A tryptophan sits amid a patch of nonpolar helical side chains on the target, a STAS/SEC14 domain-containing protein from Brevundimonas.

Target sequence: MRYEIDEANRVLMLDLVSAGSADRVLKATVDLITHRPELCSWDWIVECEPMTDDATVQHLAKLAEAWGPPPPVEAVTVFVTHDRMLHLWARVLDFQFVRRKHFIERDIDIARRFVARRQSARIAKMNGK

Starting minibinder, 89 residues: MSEIEMEARMLEEDRKSVENAIKEVKENNKEVAELFEKYKEEIKNAKNPLEKVAELLKEYFGELSPEEAVFYTIAGFLLANGGLKIFDQ

A model of the two together, with the target as the first chain:
Amino acid sequence: MRYEIDEANRVLMLDLVSAGSADRVLKATVDLITHRPELCSWDWIVECEPMTDDATVQHLAKLAEAWGPPPPVEAVTVFVTHDRMLHLWARVLDFQFVRRKHFIERDIDIARRFVARRQSARIAKMNGK
Amino acid sequence: MSEIEMEARMLEEDRKSVENAIKEVKENNKEVAELFEKYKEEIKNAKNPLEKVAELLKEYFGELSPEEAVFYTIAGFLLANGGLKIFDQ
Repeated sequence: MRYEIDEANRVLMLDLVSAGSADRVLKATVDLITHRPELCSWDWIVECEPMTDDATVQHLAKLAEAWGPPPPVEAVTVFVTHDRMLHLWARVLDFQFVRRKHFIERDIDIARRFVARRQSARIAKMNGK
Repeated sequence: MSEIEMEARMLEEDRKSVENAIKEVKENNKEVAELFEKYKEEIKNAKNPLEKVAELLKEYFGELSPEEAVFYTIAGFLLANGGLKIFDQ
């Protein structure tokens, strides 16, 4: 698993494509949010491939156990993938991770623009517009 | 296209996928559907809803293939937690 932390925009970018297994993804993600717990309140862009053939409900339950408190304002996660199973997982994740909405896009550039527009709308709302 | 319109289109596609998954479980495995309907309040009130769902599937159905376990967890969990109502926010 590789990651890039965009401090200026408060966006975490994860690349899961080369991780090899759901166990490795889980361990690396838990280690990252344990080291940087504020990331649980940021917007996430996650590049991934189908990893559902070895991913289990227990992997997500353990991630949820390690997850921080709900963000003060609604955060978003965008998965960049062609895997249709993640559309179903997105709805489960919306319920499991309070105040976080999960979306699926097929294009990293669309995902980046979506997050940027949502952040701009969030800032405008906080300023009363 | 506005951000609201983009989000609505993404949610509509997800809604159709969820609807098909729930329908498939109800048609092809009524025991799973009945289990999740029976325990929906316990799942909703659990400290870790996903863990509770995993426990129920293991307790009532024993060993499932990894594919079956993932699919039934997703569809059953959505069924227990209001199905399509999650799209109403």

That tryptophan, Trp89, meets the binder's fourth helix, as do target Leu88, Val92 and Phe95. The binder's first helix runs past target His87, Phe103, Phe114 and several arginines. Every structure and binding outcome here is a computed prediction, not a measured result. Each variant is compared with the reference, the best design up to that point.

## Ile74 to Leu

Binder Ile74, on the fourth helix, rests against target Leu88, Trp89 and Val92. Swapping it for Leu is favored by the calculation, and this variant becomes the reference. Leucine touches the same residues, so its different branching probably fits them better.

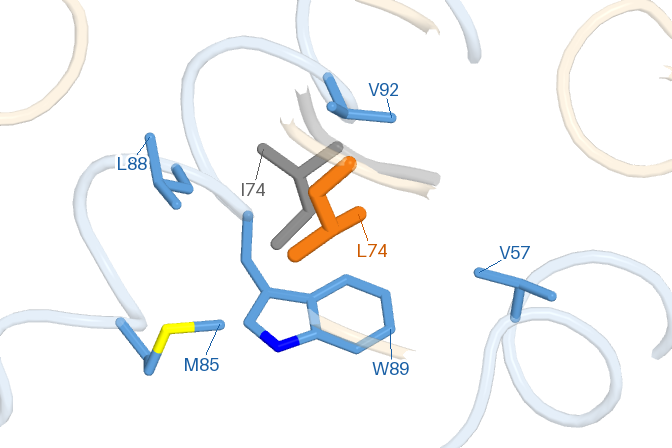
Ile74 to Leu, with the old side chain gray, the new one orange, and target residues including Leu88, Trp89 and Val92 blue. In every panel, a dashed line is a polar contact in that particular model; some don't hold up in repeat predictions, and the text doesn't count them.

## Leu50 to Ile and Asn81 to Lys

On the binder's third helix, Leu50 touches target Val57 and Val92; on its fourth, Asn81 touches Phe95. With Ile and Lys in their places, the modelled interaction gets much weaker. No reliable pose emerges, and neither swap can be blamed individually.

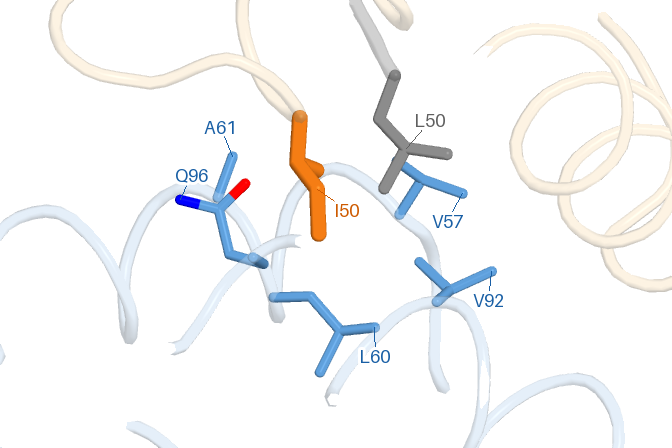
Leu50 to Ile near target Val57, Leu60 and Val92.

## Thr73 to Phe

Phe replaces the fourth helix's Thr73, which leans on target Val57. The variant is far inferior by the score and cannot be placed with confidence. An aromatic ring may be too bulky here.

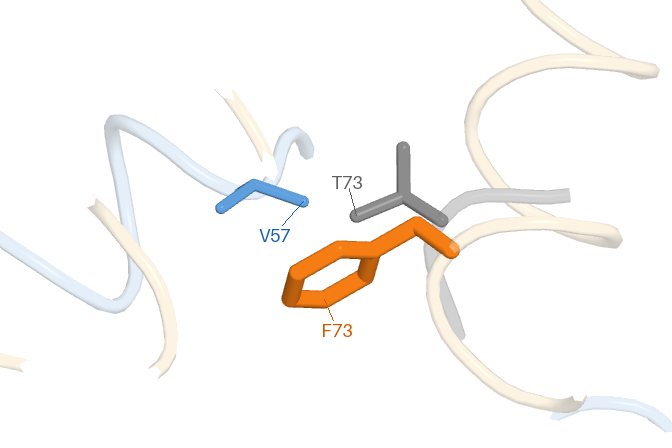
Thr73 to Phe beside target Val57.

## Leu78 to Val

Further along that helix, Leu78 contacts target Arg91 and Val92. Shortening it to Val is expected to hurt. Valine touches Phe95 instead, and contacts shift elsewhere: binder Leu50, for example, trades target Val92 for Ala61. Leucine's reach may keep the helices properly seated.

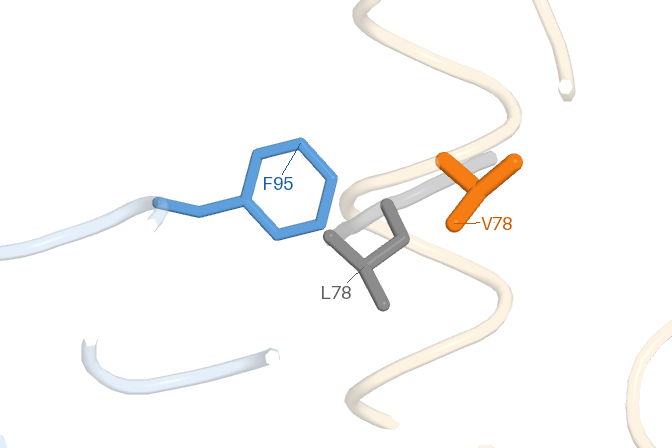
Leu78 to Val near target Phe95, with the old binder laid onto the new pose.

## Glu7 to Gln

Binder Glu7, on the first helix, lies against target Phe114 and forms a salt bridge with Arg117. Its neutral counterpart, Gln, is strongly disfavored by the calculation. With no dependable pose, the cause is unclear.

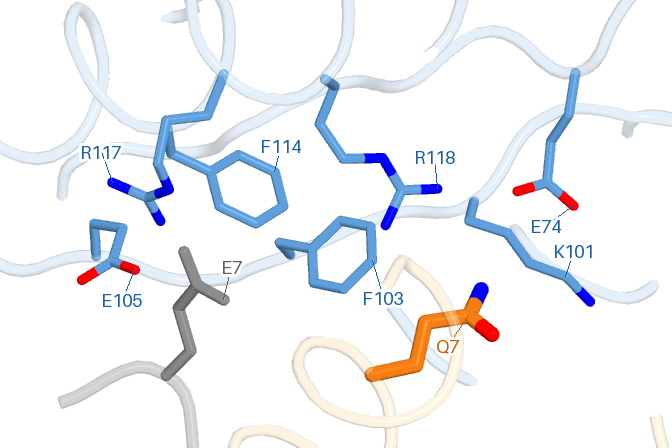
Glu7 to Gln near target Phe103, Phe114 and Arg117, with the variant laid onto the earlier design's pose.

## Ala75 to Leu

Ala75, on the binder's fourth helix, makes no steady target contact. Leu here is expected to reduce affinity sharply, and the model finds no convincing arrangement. The larger side chain may disturb the binder's own packing.

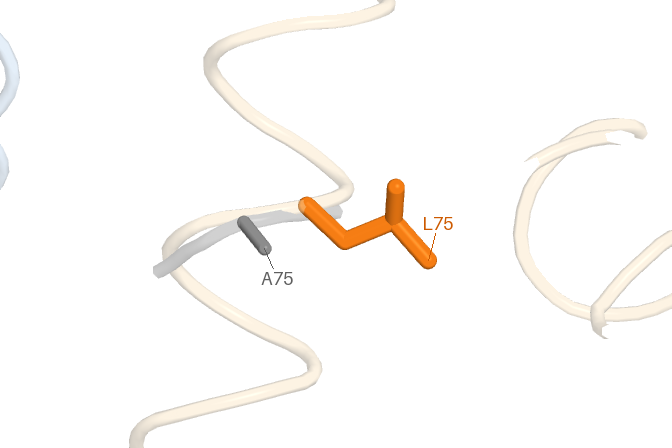
Ala75 to Leu, with no target residue close enough to draw.

## Leu74 to Val

Val replaces binder Leu74, which spans target Leu88, Trp89 and Val92. The modelled interaction gets weaker. Valine no longer reaches Trp89, and binder Phe71 loses touch with Leu88, suggesting that the shorter side chain underfills the patch.

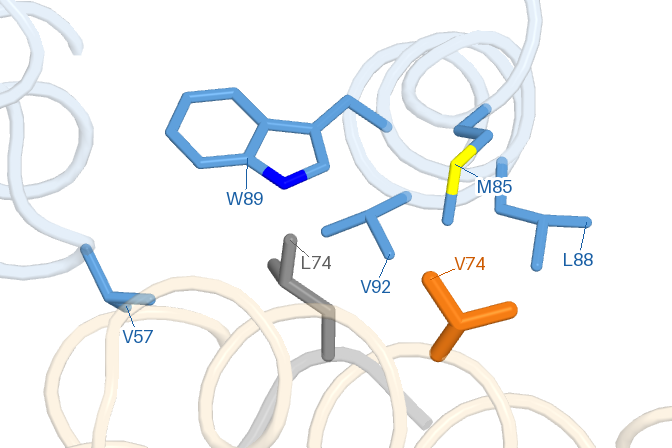
Leu74 to Val among target Leu88, Trp89 and Val92.

## Ala54 to Ile

Binder Ala54, on the third helix, only grazes target Val57 and Gln58. The Ile variant is inferior by the score. It packs against both, but the first helix loses contacts with target Leu88, Arg106 and Arg117. Added bulk at one spot may tilt the binder away from others.

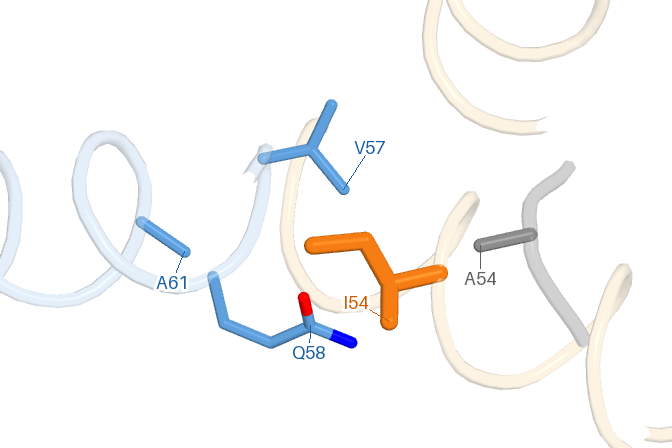
Ala54 to Ile beside target Val57, Gln58 and Ala61.

## Glu7 to Asp and Leu74 to His

Asp shortens binder Glu7, the partner of target Phe114 and Arg117, while His replaces Leu74 against target Leu88, Trp89 and Val92. The calculation strongly disfavors the pair and yields no trustworthy pose. A polar ring plausibly suits the nonpolar patch poorly, though the two effects cannot be separated.

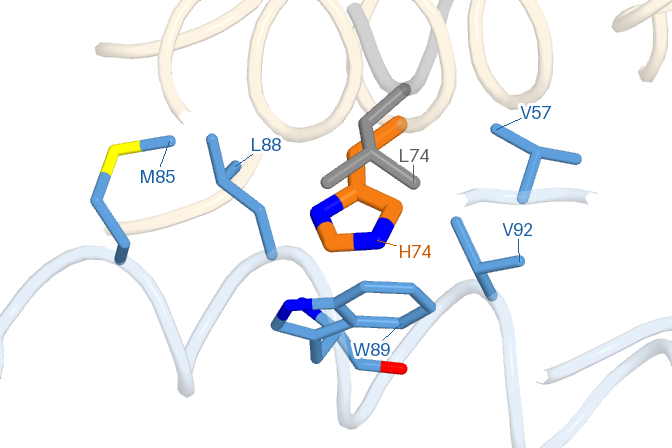
Leu74 to His among target Leu88, Trp89 and Val92.

## Leu11 to Ile

Leu11, on the binder's first helix, just brushes target Phe103. Ile is about equal by the score, so the reference keeps Leu. The contact remains marginal, which may be why branching matters little.

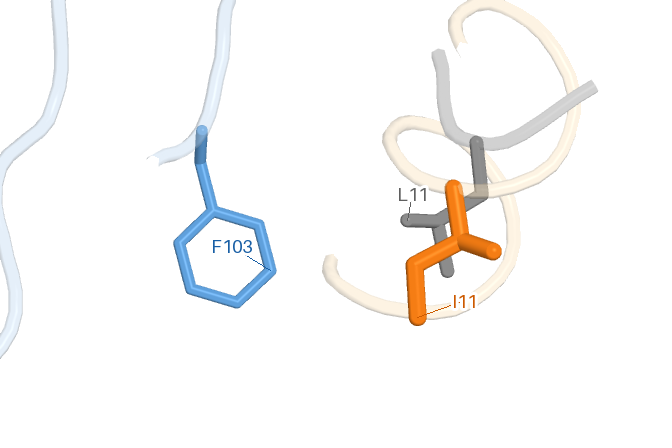
Leu11 to Ile near target Phe103.

## Asp14 to Ser

One turn along, binder Asp14 touches and hydrogen-bonds to target His87 and forms a salt bridge with Arg91. Ser is expected to enhance affinity greatly and is carried forward. It hydrogen-bonds to both residues, while binder Glu7 gains a salt bridge with target Lys101 and binder Leu78 reaches Leu88. The compact hydroxyl probably lets the surfaces settle closer.

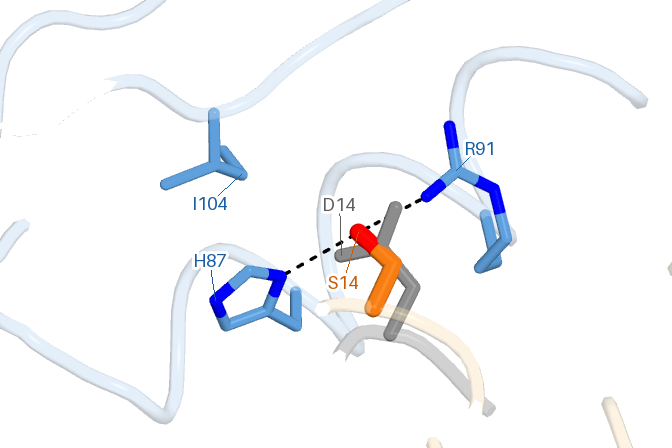
Asp14 to Ser beside target His87 and Arg91.

## Val70 to Ile

Binder Val70, on the fourth helix, sits against target Trp89. With Ile, the modelled interaction is essentially unchanged, and Val stays. Isoleucine adds a contact with target Thr56, apparently of little value.

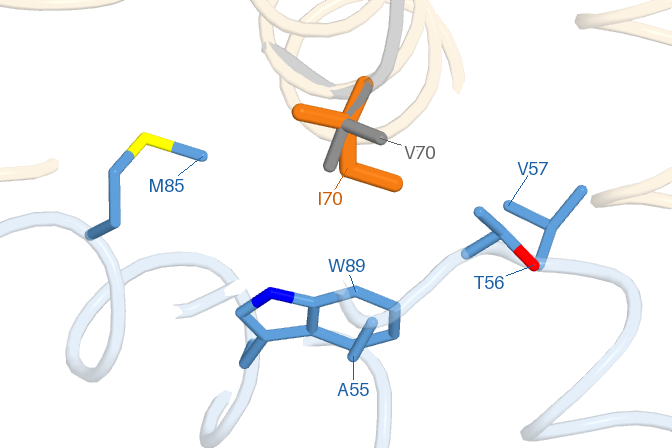
Val70 to Ile near target Thr56 and Trp89.

## Glu7 to Leu

Binder Glu7 now pairs with target Lys101 and Arg118 and touches Phe103 and Phe114. The swap to Leu is disfavored by the calculation. Both ring contacts survive, but the salt bridges go, as does the hydrogen bond from binder Ser14 to His87. Leucine's branched bulk may nudge the helix out of position.

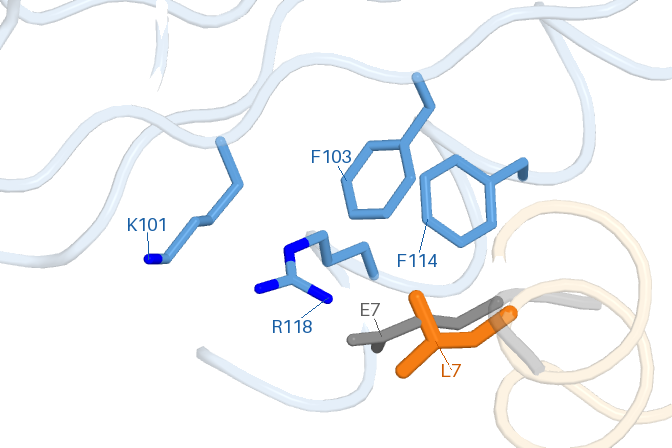
Glu7 to Leu among target Lys101, Phe103, Phe114 and Arg118.

## Ser17 to Ala, Asn20 to Glu and Asn81 to Gln

On the binder's first helix, Ser17 hydrogen-bonds to target Arg84 and touches His87, while Asn20 has no steady partner; on the fourth, Asn81 meets target Phe95. The variant with Ala, Glu and Gln is superior by the score and becomes the reference. Ala17 still touches His87, Gln81 still touches Phe95, and Glu20 forms a salt bridge with Arg84. That pairing may offset bridges lost to target Lys101 and Arg106, but no single swap can be credited.

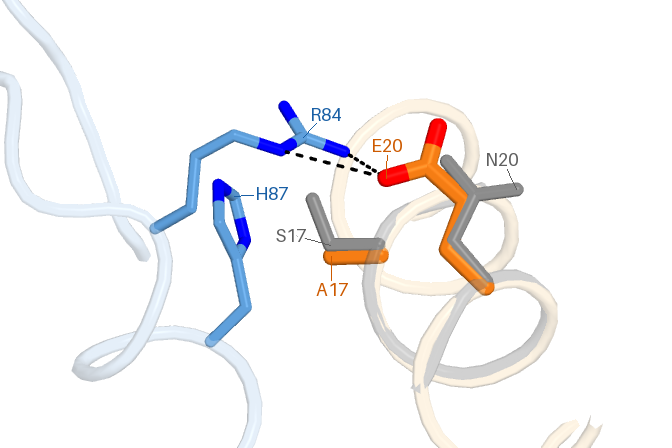
Ser17 to Ala and Asn20 to Glu near target Arg84 and His87.

## Ser14 to Trp

Trp replaces binder Ser14, the hydrogen-bond partner of target His87 and Arg91. The modelled interaction gets far weaker. The ring lies against His87, Ala90 and Arg91 and bonds to the His87 backbone, but the hydrogen bond to Arg91 disappears and binder Glu7 leaves Phe114. So large a group likely props the helix away.

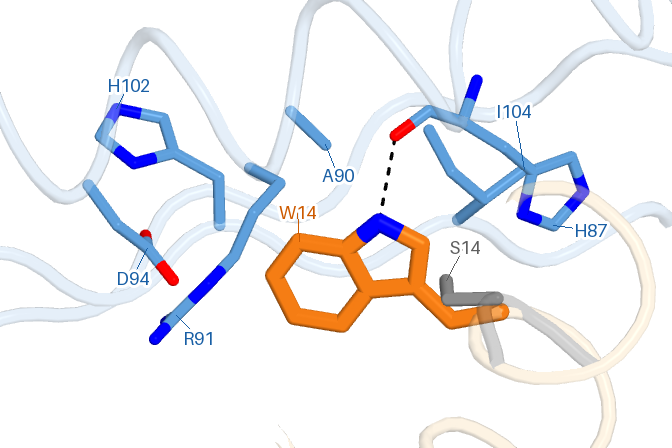
Ser14 to Trp beside target His87, Ala90 and Arg91.

## Ser14 to His

The same serine, bonded to target His87 and Arg91, is swapped for His. This is expected to hurt badly. Histidine keeps a hydrogen bond to His87 and reaches target Phe103, Ile104 and the His102 backbone, but loses Arg91. Small size seems to matter more here than additional contacts.

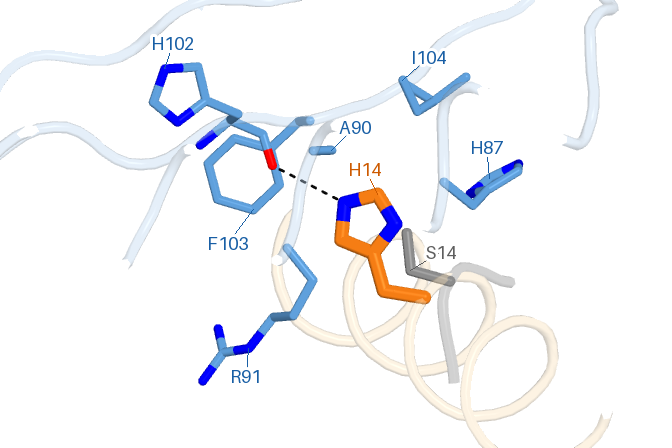
Ser14 to His near target His87, His102, Phe103 and Ile104.

## Glu7 to Ala and Gly62 to Pro

Binder Glu7 touches target Phe103 and Phe114 and pairs with Arg118; Gly62, in a binder loop, has no steady target contact. Together, Ala and Pro are favored by the calculation, and both are kept. Ala7 retains the ring contacts without a salt bridge, while Pro62 gains no partner. Alanine may fit compactly, or proline may stiffen the loop; the contacts do not settle the cause.

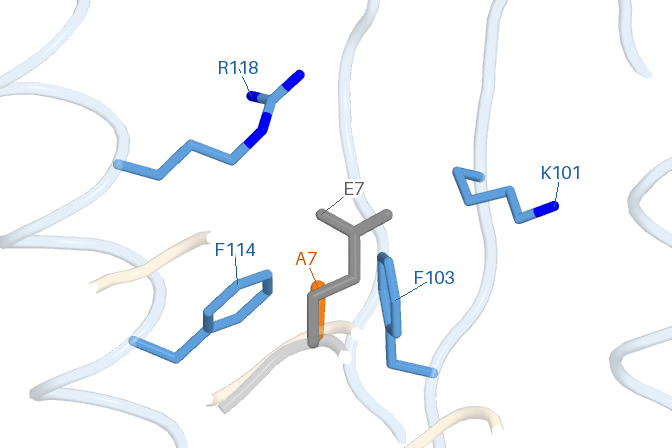
Glu7 to Ala near target Phe103, Phe114 and Arg118.

## The resulting design

That variant is the best overall, far superior to the start by the score. It carries Ala7, Ser14, Ala17, Glu20, Pro62, Leu74 and Gln81.

Final sequence: MSEIEMAARMLEESRKAVEEAIKEVKENNKEVAELFEKYKEEIKNAKNPLEKVAELLKEYFPELSPEEAVFYTLAGFLLAQGGLKIFDQ

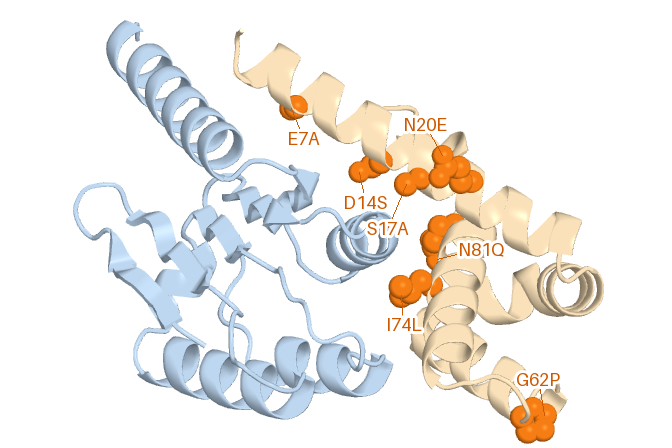
The final complex, with the target pale blue, the binder pale orange, and side chains that differ from the start as orange spheres.

The predictions favor a nonpolar fourth helix covering target Leu88, Trp89, Val92 and Phe95. Leucine is preferred at binder positions 74 and 78, supported by Phe71 and Phe77, while position 70 accepts Val or Ile. From the third helix, Leu50 adds contacts with target Val57 and Val92.

On the first helix, they favor a small hydrogen-bonding serine at position 14, facing target His87 and Arg91. Binder Met6, Ala7 and Met10 cover the patch formed by target Phe103 and Phe114, and binder Glu20 pairs with Arg84, although Ala7 and Glu20 are favored only as parts of combined swaps. Position 7 can do without a charge, yet Gln and Leu both fare worse than Glu.

The predictions argue against shortening binder positions 74 and 78, and against bulky side chains at 14, 54, 73 and 75. A new local contact is worth weighing against whatever the rest of the modelled interface gives up for it.